Researcher: The target is a bacterial addiction module antidote protein of the HigA family: MDTTVAEPTTVSEMLSEEFLKPLNITQAELALVMGVSRKVIGQIVNNSRRLSVAEASQLAVLFQTDEDFWINLQASHDRWESRNIIATHHFKPIQALLGAAG

The starting nanobody is: QVQLQESGGGLVQPGGSLRLSCSASGSISGINAIGWYRQALGKQRELVANIVLADLKIYIDSVKGRFTISRDNAKNMVYLQMNSLKPEDTAVYFCNAKKLRSRRSGSIEDYWGQGTQVTVSS

In silico complex, binder last:
Amino acid sequence: MDTTVAEPTTVSEMLSEEFLKPLNITQAELALVMGVSRKVIGQIVNNSRRLSVAEASQLAVLFQTDEDFWINLQASHDRWESRNIIATHHFKPIQALLGAAG
Amino acid sequence: QVQLQESGGGLVQPGGSLRLSCSASGSISGINAIGWYRQALGKQRELVANIVLADLKIYIDSVKGRFTISRDNAKNMVYLQMNSLKPEDTAVYFCNAKKLRSRRSGSIEDYWGQGTQVTVSS
Repeated sequence: MDTTVAEPTTVSEMLSEEFLKPLNITQAELALVMGVSRKVIGQIVNNSRRLSVAEASQLAVLFQTDEDFWINLQASHDRWESRNIIATHHFKPIQALLGAAG
Repeated sequence: QVQLQESGGGLVQPGGSLRLSCSASGSISGINAIGWYRQALGKQRELVANIVLADLKIYIDSVKGRFTISRDNAKNMVYLQMNSLKPEDTAVYFCNAKKLRSRRSGSIEDYWGQGTQVTVSS
């Protein structure tokens, strides 16, 4: 039985909806504090840029989360994507590819 | 778990000044924002000024240049210096802290003081 669950929260959703909005922080203000361009913050919030390890670590310090909170959030979404890719593609284990030839 | 106590409200003439104080106690580690909201009679509570991300000060446009937020970390106090007060500043002023429920959580929770009345009467 396929038990695929709903898409987990993205870094974009978590950052914008659960941190920036409740804290009344604009993307421009976050960019200033992080020492990055507004474009970088915009791309993160628009889900068009992955967090680097440095950026994830910086967010954890800034928002006082566990040091690996943002890394794990991104990885959790990656695992969900991986499960969907595997479920919808016909990738074969290497042994199954080699068995007919030899 | 965070306790907030305001003081410093009162009656003042237009153009006057007041300084609000907020004492924070309890489980104060992990506070992401601390500052001031206000609620005028018959209106919704609105942000006035916040300190976020340790040191970033945020003000609404209507108070910029007139109000100054500051913090004394040694005493766990936050202050709002209100200058050039106008009748439209009349409201109950609330101290607010926003804190992660846990370091593993993306859930920000609000803690509120009881409020202190500021009345600017012409």

Modeller: The structures and binding effects, however believable, are all computed rather than measured.

Researcher: The first round is I31T+L56Y+L100I. The binder's Ile31 hydrogen-bonds through its backbone to target Gln64, while its Leu56 meets target Glu29 and its Leu100 rests against target Phe19 and Thr65. What happens?

Modeller: The variant comes out far behind in the prediction, so the starting design remains the reference, the best so far, on which each round builds. No reliable binding arrangement emerges, and blame cannot be assigned among the mutations.

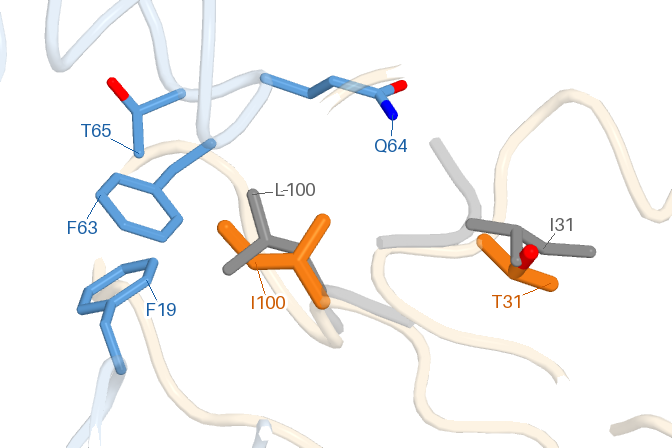
L100I and I31T are shown near target Phe19, Gln64 and Thr65, with old side chains gray, new ones orange and target residues blue. Throughout, dashed lines are the polar contacts of just the one model drawn; some don't hold up in repeat predictions, and the text doesn't count them.

Researcher: What about L100V+R104K in CDR3? Leu100 lies against target Phe19 and Thr65, while Arg104 grazes target Asp66 and Phe69.

Modeller: It is far inferior by the score, with no dependable placement. Valine may be too short to fill leucine's space, though the lysine could also contribute.

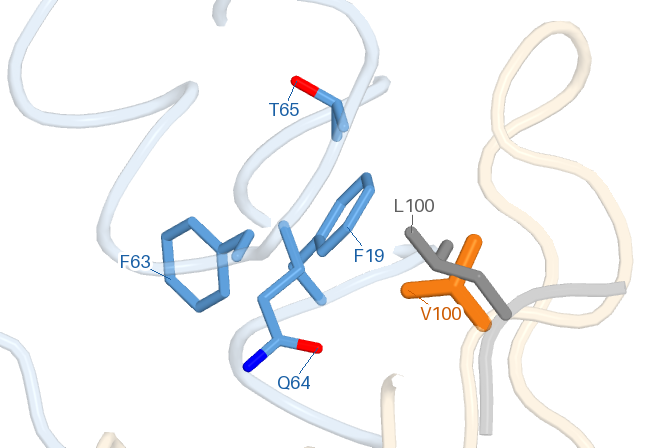
L100V is shown with target Phe19, Phe63 and Thr65.

Researcher: And L56N+R103S+I108R? Leu56 touches target Glu29, and Ile108 touches target Phe19 and Pro22. Arg103 lies along target Thr65 and Asp66, making a salt bridge and a backbone-to-backbone hydrogen bond with the aspartate.

Modeller: The prediction puts it far behind. Its position is uncertain, but trading two hydrophobic side chains for polar ones while removing a charge pair plausibly costs too much.

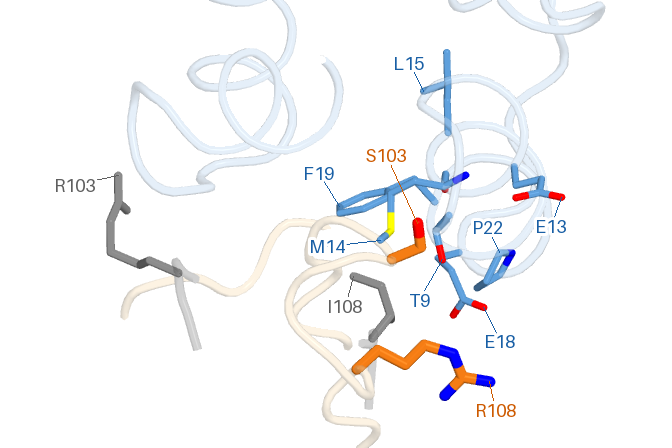
I108R and R103S are overlaid on the reference pose, with target Met14, Glu18, Phe19 and Pro22.

Researcher: How does L53F+L100F+R104W fare? Leu53, in CDR2, nestles among target Ile25, Leu62 and Phe63. Leu100 meets target Phe19 and Thr65, and Arg104 skims target Asp66 and Phe69.

Modeller: By the score it is far inferior, and the complex cannot be modelled with confidence. Aromatic rings may crowd spaces that suit leucine, but no mutation is isolated.

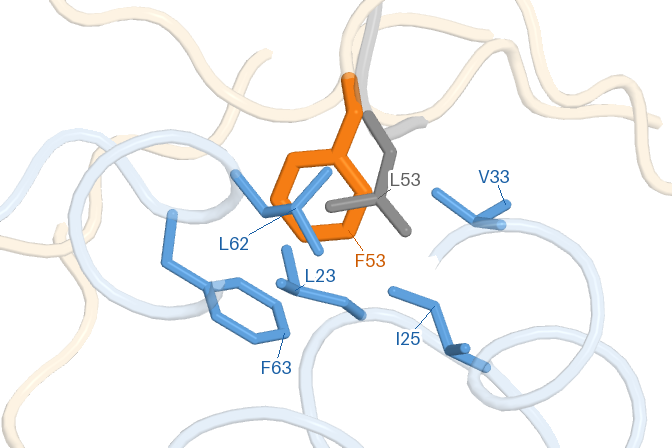
L53F is overlaid on the reference pose beside target Ile25, Leu62 and Phe63.

Researcher: L53W+K98S changes that same Leu53, along with Lys98 in CDR3, which leans on target Pro22 and Leu23. The result?

Modeller: This pair also lands far behind, without a trustworthy pose. Tryptophan might be too bulky, and serine probably lacks the reach of lysine's long carbon chain.

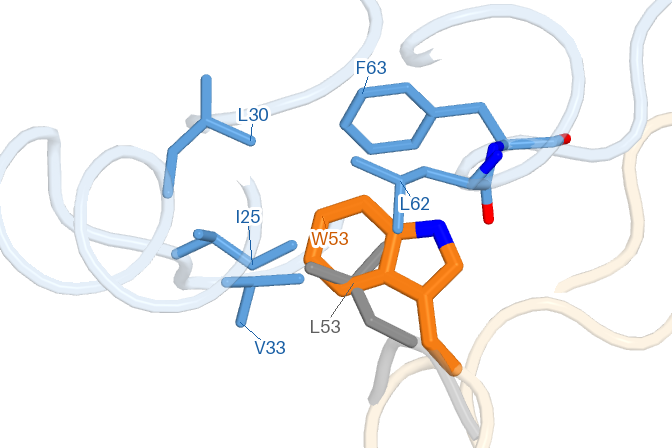
L53W is overlaid on the reference pose among target Ile25, Val33, Leu62 and Phe63.

Researcher: Next is N32L+A54L+I58V. Asn32, in CDR1, touches target Leu23 and Phe63 and hydrogen-bonds to the latter's backbone. In CDR2, Ala54 has no consistent partner, and Ile58 brushes target Leu23, Asn24 and Glu29.

Modeller: It comes out ahead in the prediction, and all three mutations enter the reference. Leu32 gives up the hydrogen bond but sits against target Leu23, Phe63 and Gln64. Leu54 makes no lasting contact, and Val58 only grazes target Glu29. A better hydrophobic match at binder position 32 is the likeliest explanation, though unproven.

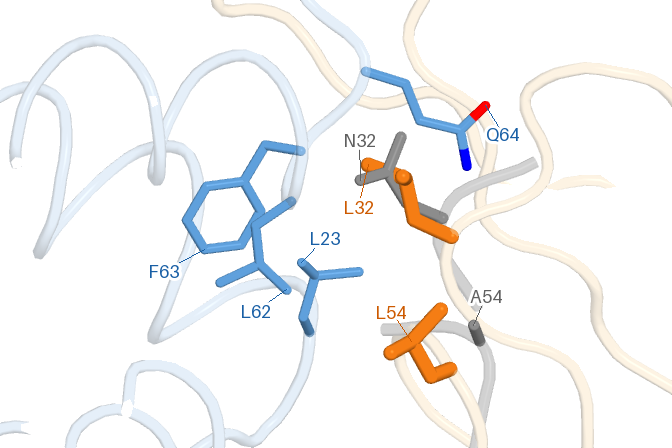
N32L and A54L are shown with target Leu23, Leu62, Phe63 and Gln64.

Researcher: What does V52N+L53T do? Both CDR2 residues touch target Ile25, and Leu53 also reaches target Leu62 and Phe63.

Modeller: It is inferior by the score. Asn52 still meets target Ile25, while Thr53 loses it, keeps target Phe63 and hydrogen-bonds to target Leu62's backbone. Binder Gly30, Leu32 and Leu54 gain contacts, but framework Tyr37 loses its hydrogen bond to target Asn24. Polar side chains seem a poor trade on this greasy patch.

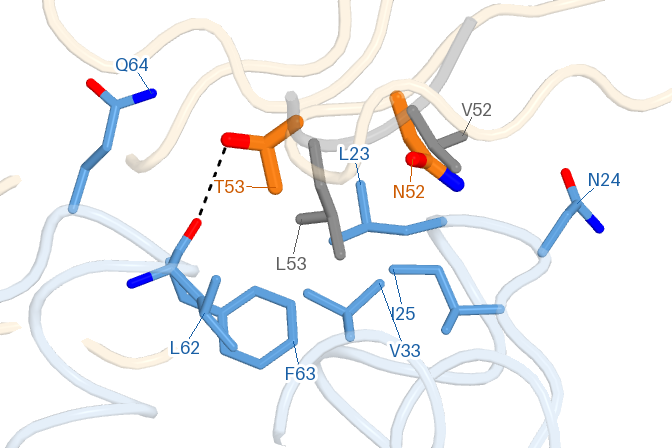
L53T and V52N are shown with target Ile25, Leu62 and Phe63.

Researcher: Consider V58G+S105Y+G106A. The existing contacts are all faint: Val58 with target Glu29, CDR3's Ser105 with target Phe19 and Phe69, and Gly106 with those rings plus target Met14 and Glu18.

Modeller: That variant falls behind in the prediction. Ala106 settles against both rings, but Tyr105 merely brushes target Phe69, and Gly58 has no stable contact. Glycine may loosen CDR2; the contacts alone do not explain the loss.

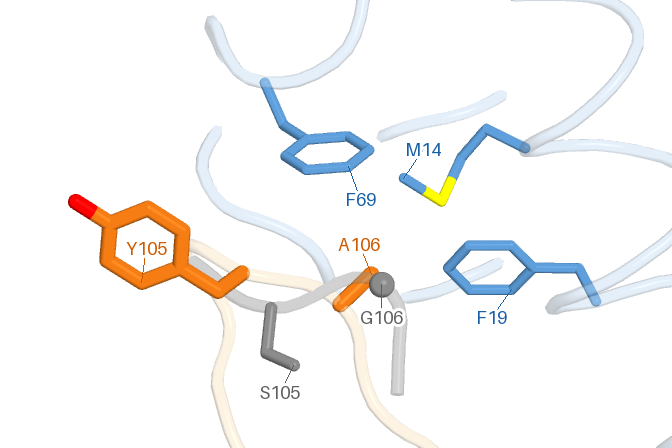
G106A and S105Y are shown with target Met14, Phe19 and Phe69.

Researcher: What of L32N+S105T? Leu32 contacts target Leu23, Phe63 and Gln64, while Ser105 skims target Phe19 and Phe69.

Modeller: The score rates it inferior. Asn32 regains its hydrogen bond to target Phe63's backbone but loses target Gln64, and Thr105 grazes target Met14 and Phe69. Since even added contacts from binder Gly30 and Leu53 do not compensate, this supports leucine at 32, although S105T clouds the comparison.

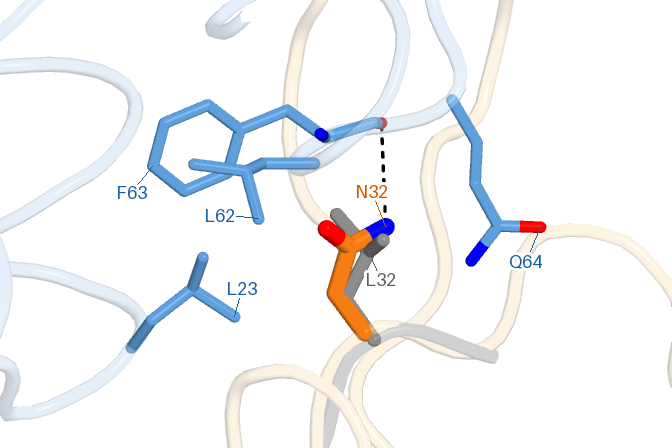
L32N is shown with target Leu23, Phe63 and Gln64.

Researcher: And L53I+K98R? Leu53 sits among target Ile25, Leu62 and Phe63, and Lys98 against target Pro22 and Leu23.

Modeller: It comes out behind the reference. Both positions keep their partners, and Arg98 adds hydrogen bonds to target Asn24 and the backbone of target Pro22. The contacts don't account for this result; perhaps isoleucine's branching near the backbone fits less comfortably.

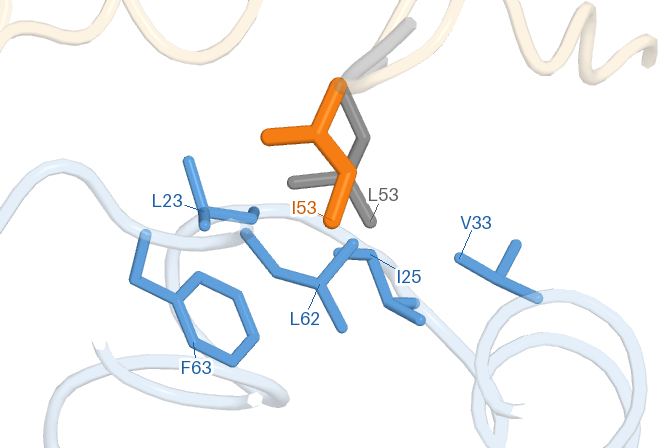
L53I is shown with target Ile25, Leu62 and Phe63.

Researcher: G30S+L32W changes CDR1, where Gly30 just reaches target Gln64 and Leu32 meets target Leu23, Phe63 and Gln64. How does it compare?

Modeller: It is far inferior by the score and finds no convincing placement. I suspect tryptophan overfills the site, though the serine is not cleared.

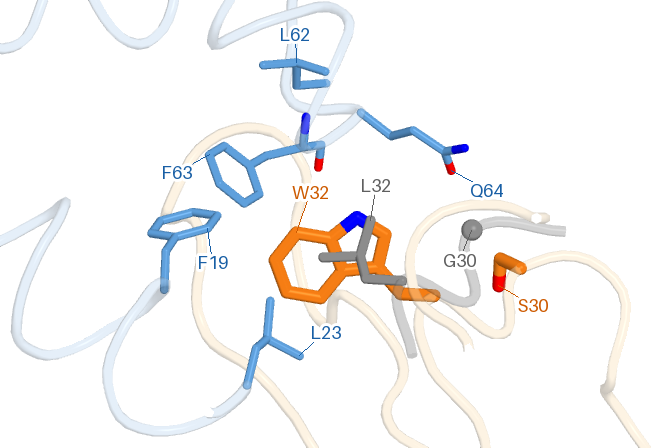
L32W and G30S are shown with target Phe19, Leu23, Phe63 and Gln64.

Researcher: How about G30L+V58I? Gly30 lightly touches target Gln64, as Val58 does target Glu29.

Modeller: This one is superior by the score and becomes the reference. Binder Leu30 rests on target Gln64, the restored Ile58 presses against target Glu29, and Leu32 adds target Phe19. Ile31 loses its hydrogen bond to target Gln64, and Arg103 its salt bridge with target Asp66. Closer packing may outweigh those losses, with either mutation responsible.

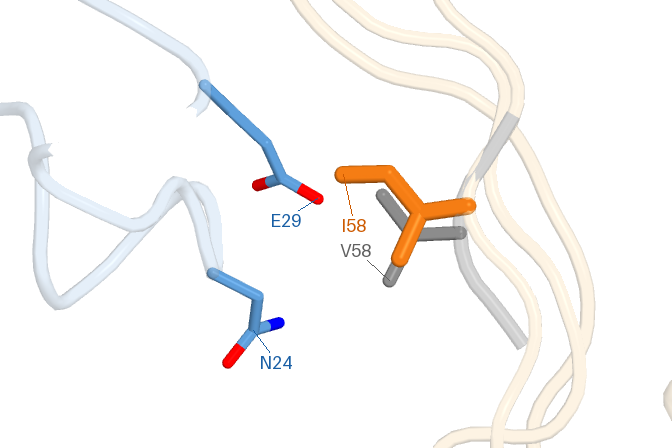
V58I is shown beside target Asn24 and Glu29.

Researcher: Now take R104W+G106R. In this reference, Arg104 forms a salt bridge with target Asp66, and Gly106 skims target Met14, Glu18, Phe19 and Phe69.

Modeller: The prediction has it about level, so the reference stands. Trp104 lies against target Asp66 and hydrogen-bonds to it. Arg106 hydrogen-bonds to target Thr9 and meets target Met14 and Glu18. At target Gln64, binder Ile31 regains its bond while binder Leu30 and Arg103 lose their contacts. Gains and losses may cancel.

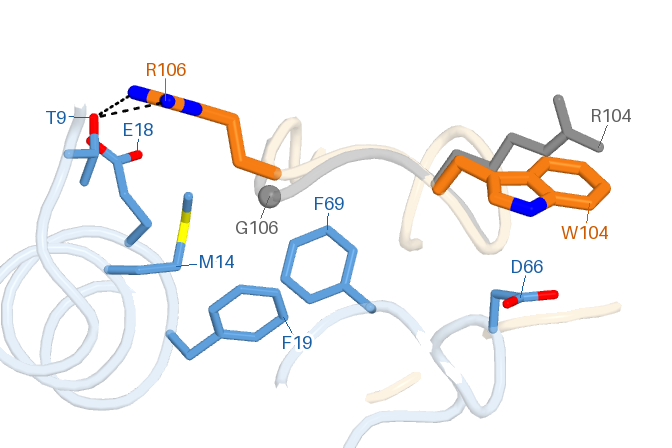
G106R and R104W are shown with target Thr9, Met14, Glu18 and Asp66.

Researcher: What follows from L100R+R103D? Leu100 touches target Phe19 and Thr65. Arg103 lies along target Thr65 and Asp66, hydrogen-bonding to the backbones of target Gln64 and Asp66.

Modeller: The design drops far behind, with no reliable pose. It would probably bury a charge at a hydrophobic contact and set an acid beside target Asp66, and either could be costly.

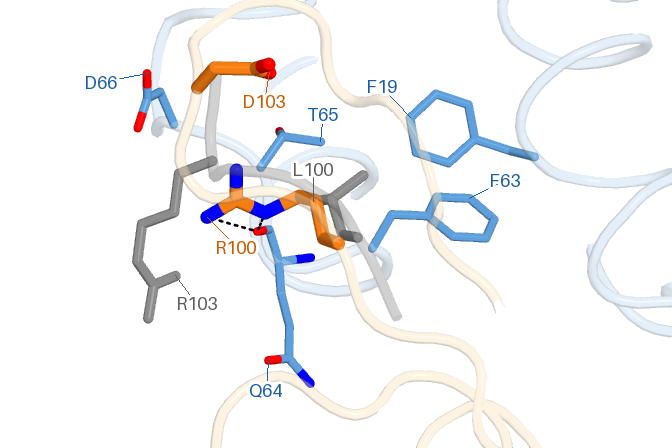
L100R and R103D are shown with target Phe19, Thr65 and Asp66.

Researcher: And L32W+R104Y? Leu32 now contacts target Phe19, Leu23, Phe63 and Gln64, and Arg104 pairs with target Asp66.

Modeller: By the score it is far inferior, and its placement is unresolved. Tyrosine cannot keep the salt bridge, but a second large loss involving Trp32 suggests crowding there.

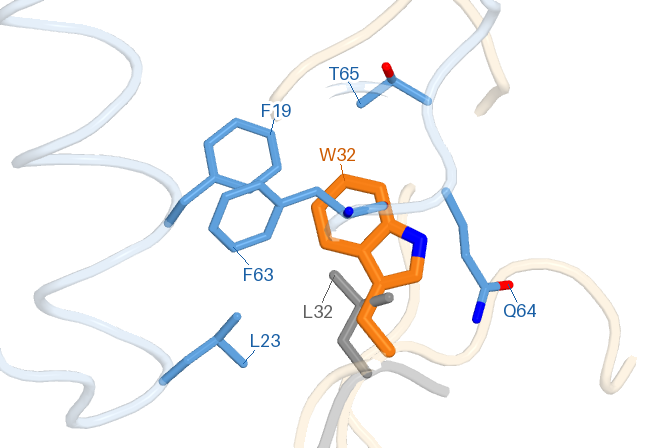
L32W is shown among target Phe19, Leu23, Phe63 and Gln64.

Researcher: What about L53Y+R103S? Leu53 touches target Ile25, Leu62 and Phe63, while Arg103 runs along target Gln64, Thr65 and Asp66.

Modeller: It comes out behind in the prediction. Tyr53 retains only target Leu62. Ser103 loses target Gln64 but keeps target Thr65 and the backbone pairing with Asp66, adding another hydrogen bond to that aspartate. Ile58 gains target Asn24. The lost hydrophobic contacts at binder position 53 look the likelier cause.

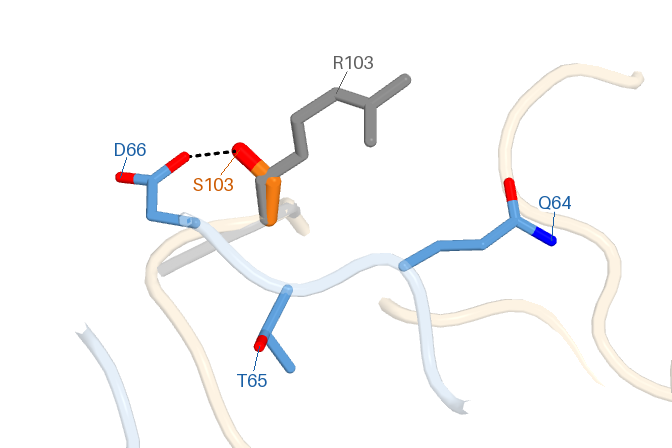
R103S is shown beside target Gln64, Thr65 and Asp66.

Researcher: How does L32F+L56V+L100M do? Leu32 meets target Phe19, Leu23, Phe63 and Gln64, Leu56 meets target Glu29, and Leu100 meets target Phe19 and Thr65.

Modeller: The prediction leaves it far behind, without a credible complex. All three replacements are hydrophobic, so shape probably matters as well as greasiness.

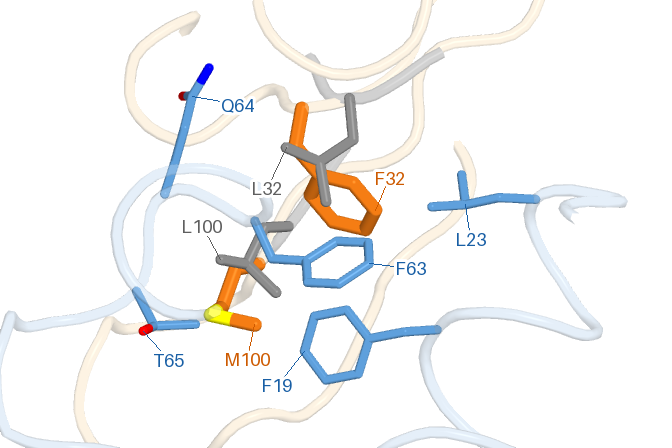
L32F and L100M are shown with target Phe19, Leu23, Phe63 and Thr65.

Researcher: And R104W+G106R+S107I? Arg104 pairs with target Asp66, Gly106 brushes target Met14, Glu18, Phe19 and Phe69, and Ser107 has no regular partner.

Modeller: It is superior by the score and becomes the reference. Trp104 again touches and hydrogen-bonds to target Asp66. Arg106 reaches target Thr9, Met14 and Glu18, now forming a salt bridge with the glutamate. Ile31 recovers its bond to target Gln64, Leu53 gains target Leu30, and Leu54 gains target Leu62. Binder Leu30 and Arg103 lose target Gln64, and Lys98 loses target Pro22.

Because R104W+G106R alone is about level, S107I makes the difference in this setting. Ile107 has no persistent target contact, so it may act by shaping the loop.

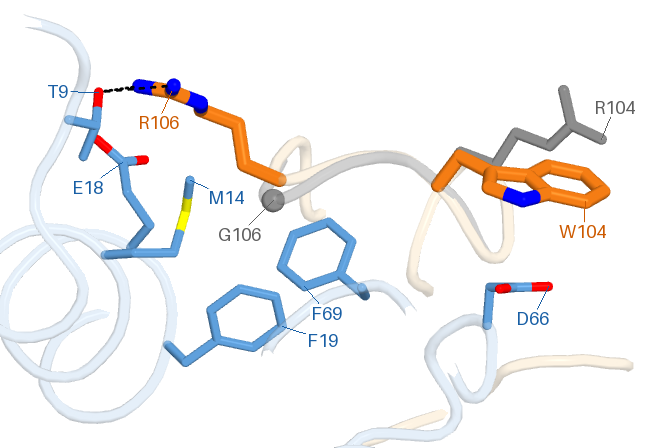
G106R and R104W are shown near target Thr9, Met14, Glu18 and Asp66.

Researcher: Which design is best overall?

Modeller: That one, which comes out far ahead of the start, with a confidently predicted interface. It carries G30L+N32L+A54L+R104W+G106R+S107I, position 58 having returned to isoleucine.

Its sequence is: QVQLQESGGGLVQPGGSLRLSCSASGSISLILAIGWYRQALGKQRELVANIVLLDLKIYIDSVKGRFTISRDNAKNMVYLQMNSLKPEDTAVYFCNAKKLRSRWSRIIEDYWGQGTQVTVSS

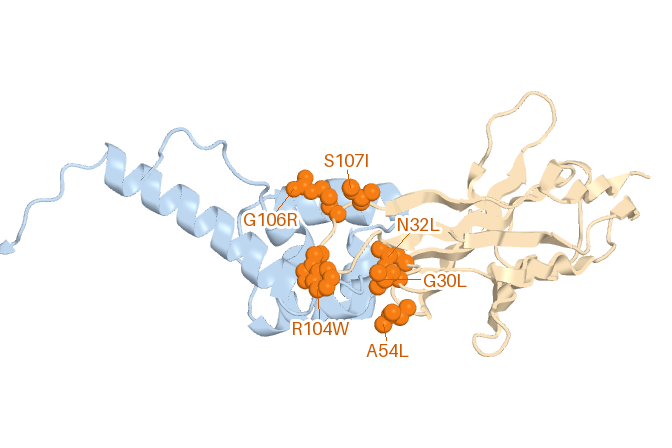
The whole final complex shows the target in pale blue and the binder in pale orange, with side chains that differ from the start as orange spheres.

Researcher: So what does this target want from a binder?

Modeller: The predictions favor a hydrophobic core of leucine-shaped side chains: binder Leu32 against target Phe19, Leu23 and Phe63, binder Leu53 among target Ile25, Leu30, Val33, Leu62 and Phe63, and binder Leu100 against target Phe19 and Thr65. The binder's Val52, Leu54, Leu56, Ile58, Lys98 and Ile108 extend that surface.

Around it, they favor polar links from Ile31's backbone to target Gln64, from Tyr37 to target Asn24, and from Arg103 to target Asp66. Trp104 at target Asp66 and Arg106 at target Glu18 are favored when binder Ile107 accompanies them.

They disfavor aromatic or polar replacements at binder positions 32 and 53, and every variant that replaces Leu100 falls far behind. Those mutations always come with others, so individual blame remains an inference. Still, the pattern favors preserving the core leucines over trading them for bulk or an extra hydrogen bond.